Engineer: How does a binder grip a helical patch where hydrophobic side chains lie among glutamates and an arginine? The target is Halocatena 1-(5-phosphoribosyl)-5-[(5-phosphoribosylamino)methylideneamino] imidazole-4-carboxamide isomerase.

Target: MFPEFEVIPAVDVQDGQAVQLVGGERGTGRTYGDPSDAATRWLDAGASTLHLVDLDGAFEGTRRNASAIAELAANPVAVQVGGGIRTASDAIGLLEQGIDRVILGTAAVETPEIVATISEEHPGSVMVSLDAKDGEVVVSGWTEGTGLDPATAAQRYEELGAGAILFTDVDVEGQLEGVRTDRVERVVDRVDVPVIASGGVGSIADIRALERAGAAAVVVGTALYEGRFTLEAAMDAVGE

Starting minibinder: SSEFIRKIIGLAALLAMMFRYAKKYEDDDDEEVEELREELNDLYEKFVEFVERGESASGFEEIDKLRAEMWRLFLRMP

The predicted pose of the binder on its target:
Amino acid sequence: MFPEFEVIPAVDVQDGQAVQLVGGERGTGRTYGDPSDAATRWLDAGASTLHLVDLDGAFEGTRRNASAIAELAANPVAVQVGGGIRTASDAIGLLEQGIDRVILGTAAVETPEIVATISEEHPGSVMVSLDAKDGEVVVSGWTEGTGLDPATAAQRYEELGAGAILFTDVDVEGQLEGVRTDRVERVVDRVDVPVIASGGVGSIADIRALERAGAAAVVVGTALYEGRFTLEAAMDAVGE
Amino acid sequence: SSEFIRKIIGLAALLAMMFRYAKKYEDDDDEEVEELREELNDLYEKFVEFVERGESASGFEEIDKLRAEMWRLFLRMP
Repeated sequence: MFPEFEVIPAVDVQDGQAVQLVGGERGTGRTYGDPSDAATRWLDAGASTLHLVDLDGAFEGTRRNASAIAELAANPVAVQVGGGIRTASDAIGLLEQGIDRVILGTAAVETPEIVATISEEHPGSVMVSLDAKDGEVVVSGWTEGTGLDPATAAQRYEELGAGAILFTDVDVEGQLEGVRTDRVERVVDRVDVPVIASGGVGSIADIRALERAGAAAVVVGTALYEGRFTLEAAMDAVGE
Repeated sequence: SSEFIRKIIGLAALLAMMFRYAKKYEDDDDEEVEELREELNDLYEKFVEFVERGESASGFEEIDKLRAEMWRLFLRMP
């Protein structure tokens, strides 16, 4: 997975719209129209992977954008999907429909054994999302601290069979104010699986800093939608 | 019920993986590591006793408690 560093555009869906939240908080951010139009834009730019999140699923626990996500997932690129995936059965169903990776956040914290269950049937298909605030893993829409060190948690999910870690720095997410590479490096150094970074990317220099920190990929949202740089320019700047 | 049984199998899998992980340190005589091994064995016995009692009205809540205990212990392992 990720033989070369990738820049992965995000399409987060809320109430059927492409959305980018501020600080990951419900009720914040801007809408950017039809998710299919956003996905087409990124595919036309040459994206190799789409990062899809059902934000209603993530906040409410019930996936409400399933048709929109399924439509986006039919594109001829790698697709990773998160938001409201609560059971191994739901995850396996998505994978059997052609989704390349399922992203587990709250479910991995509440029911960590499902990582192993899914991975036994679909090796390498589980990406565990670790959202960190003030140096600890947070859950419940980033409102509850867990006391868990992200690097330790990442290693334990790797032991359970996680194929990748998605590390989100909550303190910088959606704010375009730069990245904290030391936080990413700690997780990268602790595991052998790919670590995908998310949060705070405001420039191509930030992307290159994450590449140098050892991230296997970066998920970029707000900066692309707001035009801080083009996806083409970001992709040209990495993996040369 | 089939849901109850699936959750029990999930816990058994988690516990089995924790025992496999602990084998990395089976010869470590450090007092803290020995305490972790004792806690793991206690969790095993607690899980077996729970399974032997069978499904009850509070069974899903007990599953959630056992899972949380297993996960917290796993995070403390070296």

Analyst: All structures and outcomes here are computed predictions, unchecked by experiment. Positions up to 78 are the binder's; every higher number we mention is the target's.

Engineer: L11 grazes E113, L14 grazes E113 and L160, and P78 grazes R156. True or false: L11R/L14Y/P78V changes predicted binding very little.

Analyst: False; predicted binding deteriorates sharply, leaving no reliable placement. Larger side chains may crowd the surface around E113.

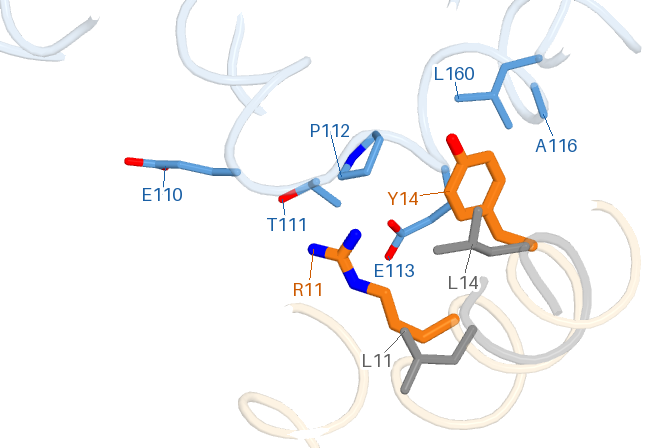
L14Y/L11R is overlaid on the earlier pose near target E113 and L160, with old side chains gray, new ones orange and target residues blue. These views use one predicted model apiece and draw its polar contacts as dashes; the description keeps to bonds found in a majority of the models.

Engineer: F74 lies against R156, E159 and L160, and both F74 and M77 make backbone hydrogen bonds to R156. Should I expect F74W/M77A/P78Q to leave binding intact, or change it?

Analyst: Expect a change, much for the worse. The pose becomes uncertain; tryptophan may fit poorly, though no mutation is isolated.

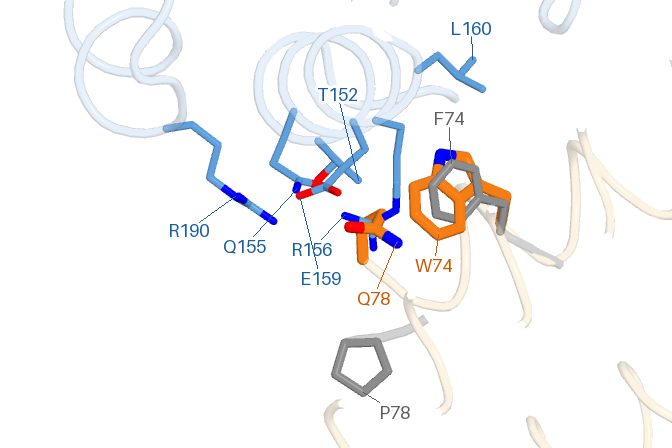
F74W/P78Q is overlaid on the earlier pose near target R156, E159 and L160.

Engineer: M17 contacts L160; Y21 touches E159 and hydrogen-bonds to R156. Say what L11E/M17E/Y21R does to the modelled interaction.

Analyst: It greatly loosens the modelled interaction, with no dependable pose. The new carboxylates plausibly suit neither L160 nor the nearby glutamates.

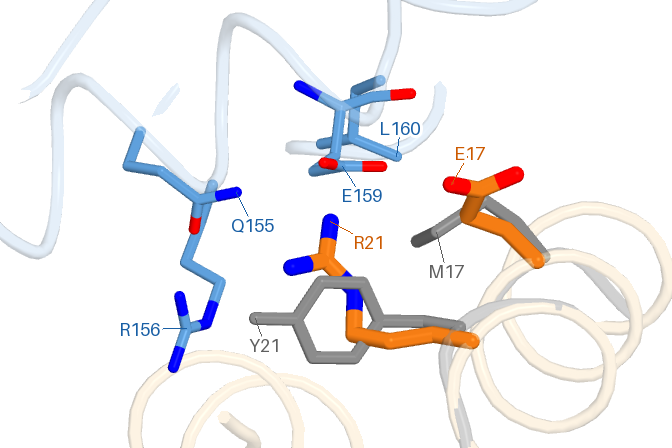
Y21R/M17E is overlaid on the earlier pose near target R156, E159 and L160.

Engineer: K24 forms a salt bridge with E159, and L75 rests against L148 and R156. Is K24R/L75M/P78E a predicted improvement over the running best?

Analyst: No, it's a large predicted setback. Two mutations look conservative, and no trustworthy contacts remain to explain it.

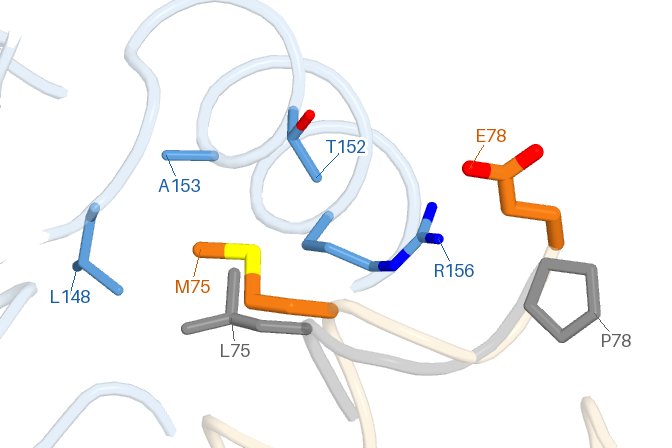
L75M/P78E appears near target L148 and R156.

Engineer: W71 nestles against P112, R156, Y157 and L160. Before I order W71F/L75D/M77E, is it predicted to hurt binding?

Analyst: Yes, predicted binding suffers badly, and placement is unclear. A smaller ring and a carboxylate beside L148 could both erode hydrophobic packing.

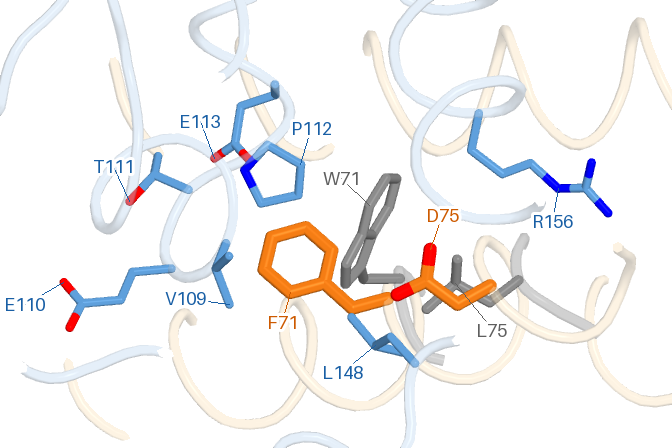
W71F/L75D is overlaid on the earlier pose near target P112, L148 and R156.

Engineer: L14Y/K24Q/L75A alters residues touching L160, E159 and L148. Does it weaken or strengthen the predicted association?

Analyst: It greatly weakens the predicted association. No clear pose emerges, perhaps because the salt bridge and leucine packing go together.

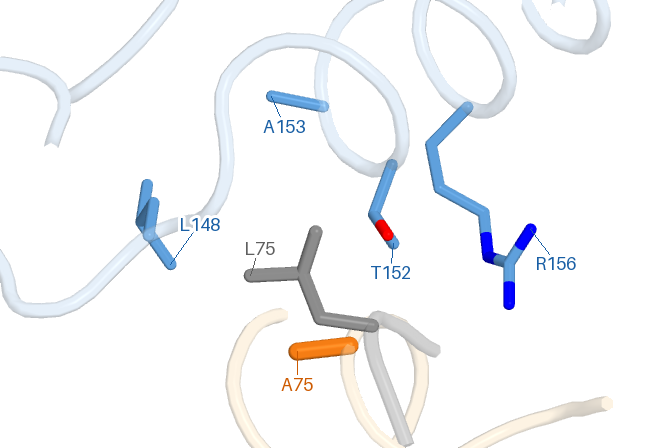
L75A is overlaid on the earlier pose near target L148 and R156.

Engineer: Y21 and L75 both touch R156, while K46 has no stable partner. True or false: Y21R/K46Q/L75V changes computed binding very little.

Analyst: False; computed binding deteriorates steeply, with placement unresolved. Arginine might repel R156, and valine has less reach than leucine.

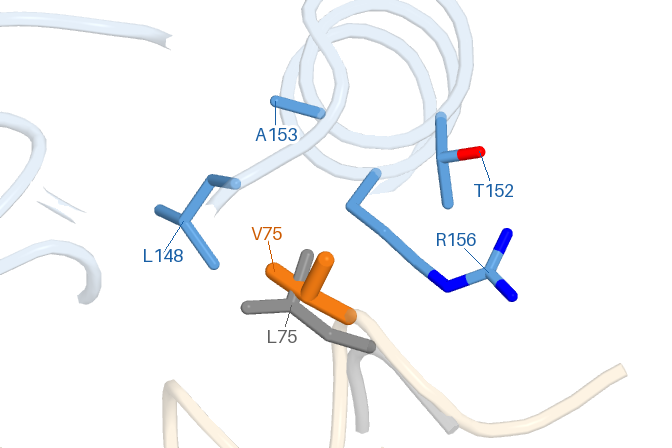
L75V appears near target L148 and R156.

Engineer: G10 and L14 brush E113; R67 forms a salt bridge with it and lies along T111 and P112. Should I expect G10A/L14P/R67Y to leave binding intact?

Analyst: Expect it to become far worse, with no convincing pose. Proline may disrupt helix 1, and tyrosine cannot replace the charge pair.

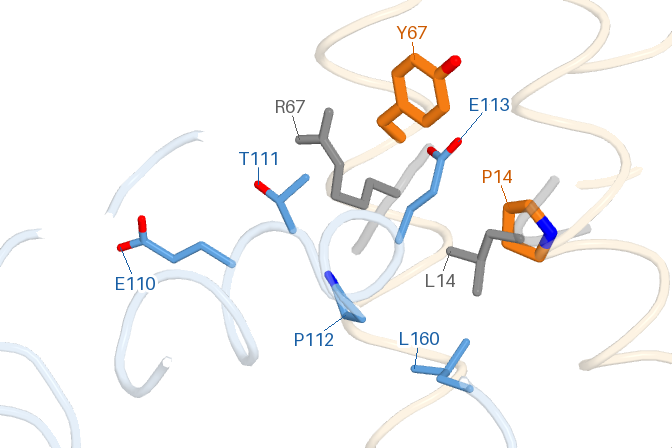
R67Y/L14P appears near target P112, E113 and L160.

Engineer: M17 and F74 meet L160, and R67 pairs with E113. What does M17L/R67K/F74D do to the predicted interaction?

Analyst: The predicted interaction loosens drastically and its geometry is uncertain. Replacing an aromatic ring with an acid near E159 is one plausible cause.

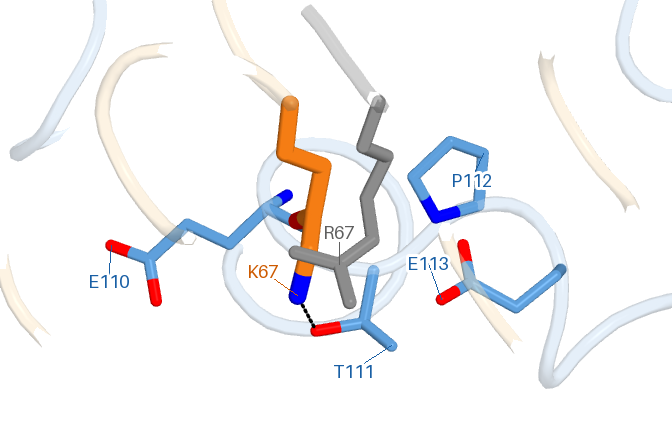
R67K appears near target T111, P112 and E113.

Engineer: Y21 bonds to R156, whereas R53 and A57 lack lasting target contacts. Is Y21R/R53E/A57E a predicted improvement?

Analyst: No, it's predicted to be far worse, without a settled pose. Losing tyrosine may matter in this background, as may adding negative charge against an acidic site. The start remains the running best.

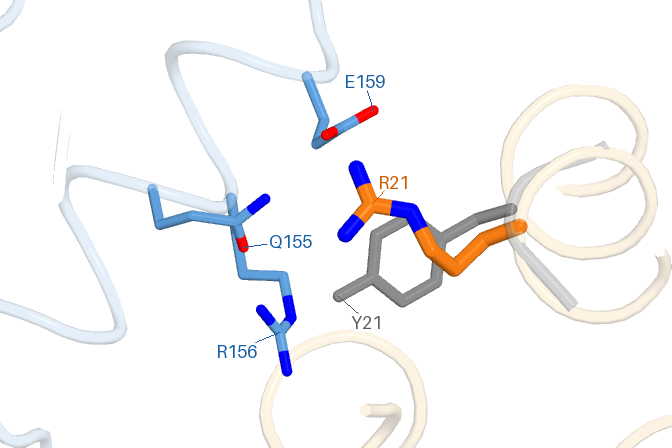
Y21R is overlaid on the earlier pose near target Q155, R156 and E159.

Engineer: K24, L75 and M77 engage E159, L148 and R156, respectively. Before I order K24Y/L75H/M77Q, does it hurt modelled binding?

Analyst: Yes, modelled binding suffers heavily. Placement is unreliable, possibly reflecting a lost charge pair and greater polarity beside L148.

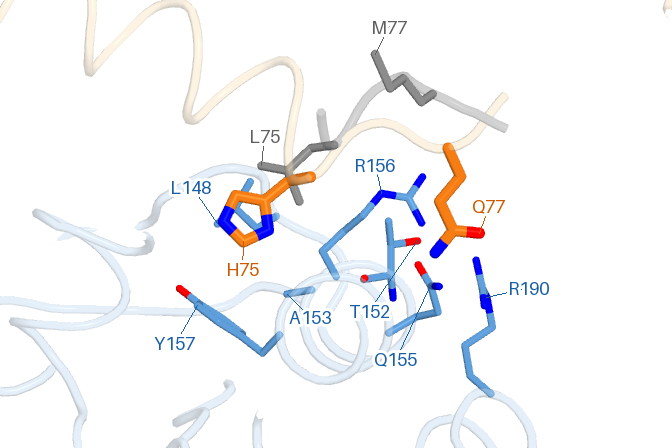
L75H/M77Q is overlaid on the earlier pose near target L148 and R156.

Engineer: A13 has no regular partner, L14 skims E113 and L160, and Y21 contacts R156 and E159. Does A13L/L14M/Y21R weaken or strengthen the predicted association?

Analyst: It strengthens the predicted association and becomes the running best. L13 reaches A116 and E120, M14 settles against P112, E113 and L160, and L11 now presses on E113. R21 sits near the like-charged R156 but forms a salt bridge with E159, while K24 loses its own. Since Y21R also appeared in three losing variants, the added packing probably helps, though nothing isolates it.

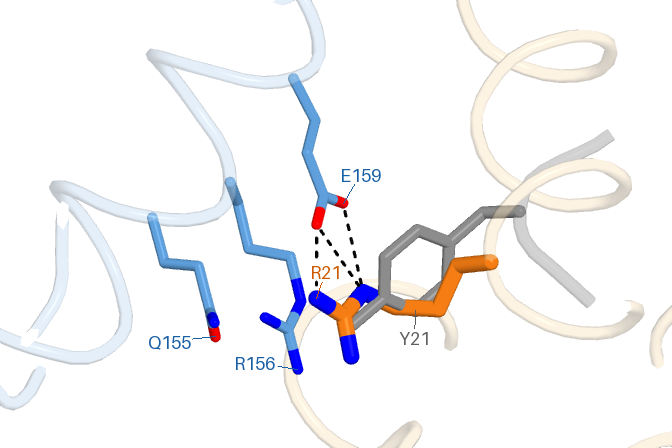
Y21R appears near target Q155, R156 and E159.

Engineer: D30, K46 and E69 make no consistent target contact. True or false: compared with the new running best, D30S/K46R/E69D changes predicted binding very little.

Analyst: True. The replacements also stay clear of the target, which likely explains the similar prediction. They aren't kept.

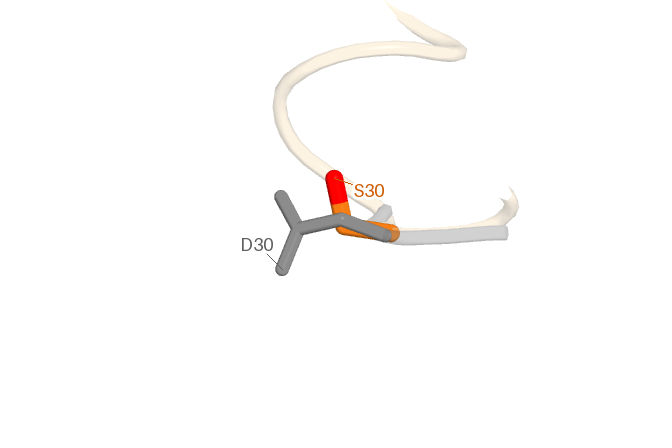
D30S appears with no target residue close enough to draw.

Engineer: R6 currently hydrogen-bonds to S89, M14 touches P112, E113 and L160, and R21 pairs with E159. Should I expect R6I/M14D/R21Y to leave binding intact, or change it?

Analyst: Expect a large change for the worse, with no credible pose. Aspartate beside E113 could trade packing for repulsion, although two polar links are also removed.

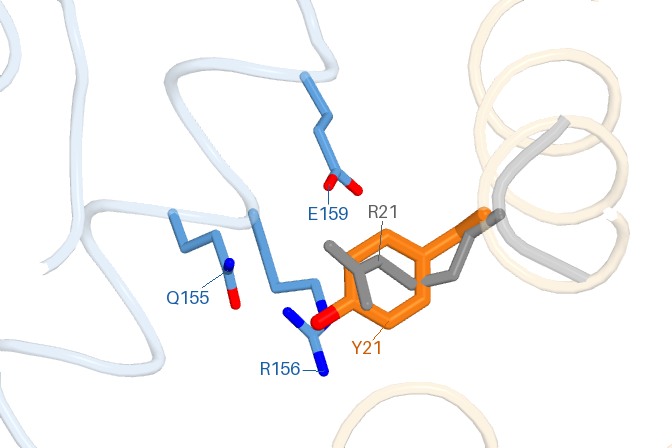
R21Y is overlaid on the earlier pose near target Q155, R156 and E159.

Engineer: R6L/R21K/R67Y replaces the arginines engaging S89, E159 and E113. Say what it does to the computed interaction.

Analyst: It severely loosens the computed interaction, leaving placement doubtful. Both variants containing R67Y fare badly, which suggests the E113 salt bridge matters without proving it.

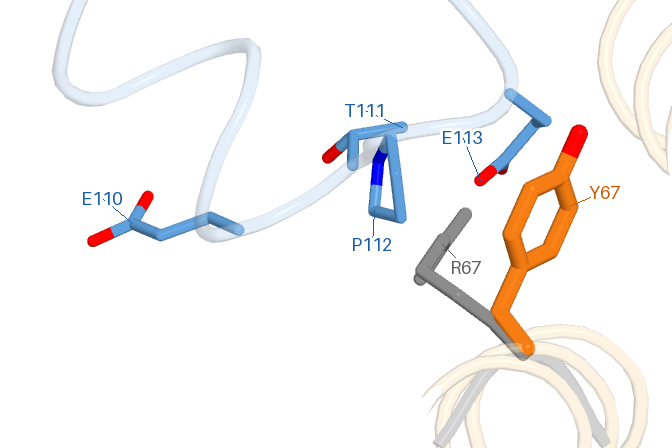
R67Y is overlaid on the earlier pose near target T111, P112 and E113.

Engineer: R6 bonds to S89, M17 now leans on E159 and L160, and E69 has no stable partner. Is R6T/M17A/E69D a predicted improvement?

Analyst: Yes, a large predicted improvement, and all three carry forward. T6 only brushes T117, and A17 only brushes E159 and L160. However, R21 gains a hydrogen bond to Q155, and K24 regains its salt bridge with E159. Smaller side chains may let helix 1 seat better. E69D was part of a neutral step, which points toward the other two mutations without separating them.

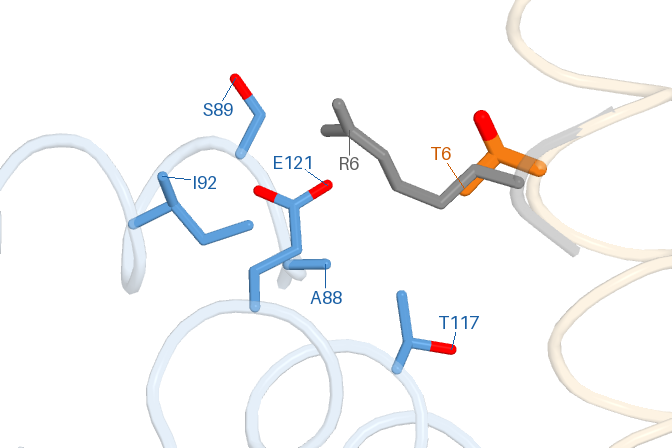
R6T appears near target S89 and T117.

Engineer: I9, G59 and R72 have no persistent target contacts. Before I order I9K/G59A/R72A, does it hurt predicted binding?

Analyst: No, it's predicted to be essentially neutral, presumably because the replacements don't engage the target either. The running best stands.

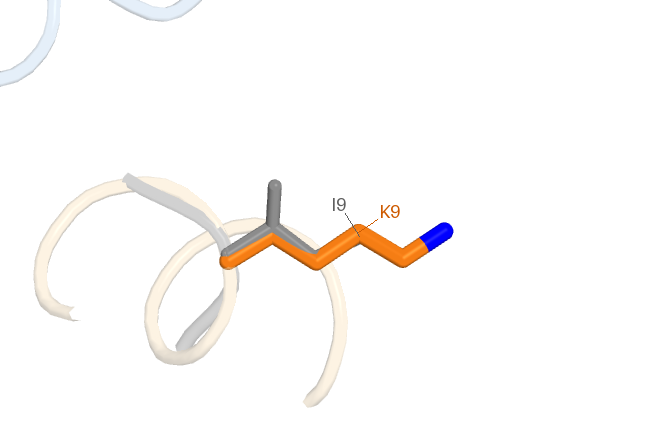
I9K appears with no target residue close enough to draw.

Engineer: K7, R53 and R72 likewise lack steady partners. Does K7D/R53A/R72A weaken or strengthen the modelled association?

Analyst: It's predicted to do neither, and isn't kept. D7 comes near the like-charged E113, apparently at little cost.

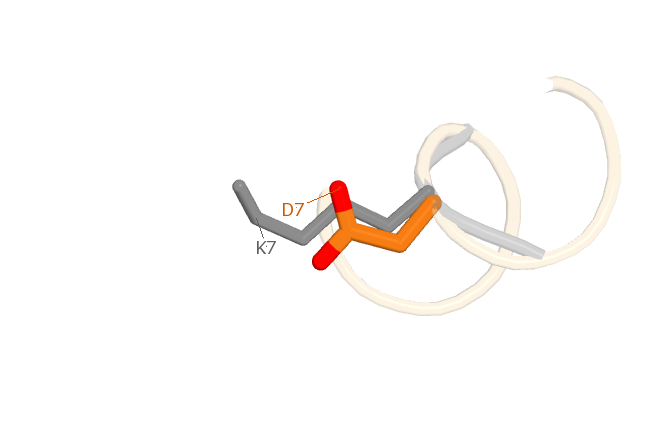
K7D appears with no target residue close enough to draw.

Engineer: Which design is best overall, and what does this target want?

Analyst: The best carries R6T/A13L/L14M/M17A/Y21R/E69D. It is predicted to bind far better than the start, with a confidently modelled interface.

Final sequence: SSEFITKIIGLALMLAAMFRRAKKYEDDDDEEVEELREELNDLYEKFVEFVERGESASGFEEIDKLRADMWRLFLRMP

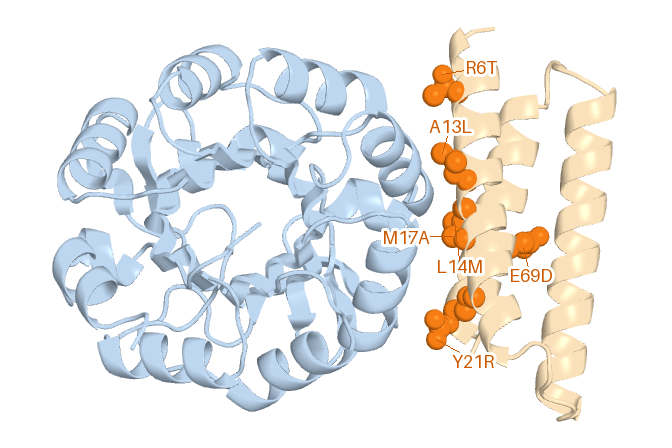
The whole final complex shows the target in pale blue, the binder in pale orange and side chains differing from the start as orange spheres.

Analyst: The predictions favor hydrophobic packing flanked by positive charges. On binder helix 3, that means aromatic W71 against P112, R156 and Y157, aromatic F74 against R156 and L160, and aliphatic L75 against L148. F74 and M77 also hold R156 through backbone hydrogen bonds.

On helix 1, they favor nonpolar L11 against E113, L13 against A116 and E120, and M14 against P112, E113 and L160, together with small residues at 6 and 17. R67 supplies the positive partner for E113, while R21 and K24 serve E159.

They disfavor variants that put acids at packing positions, introduce proline into helix 1, or disturb the helix 3 contacts, while several positions outside the interface tolerate change. Because every step combines mutations, these preferences are inferences, and Y21R shows that one mutation can belong to both better and worse designs.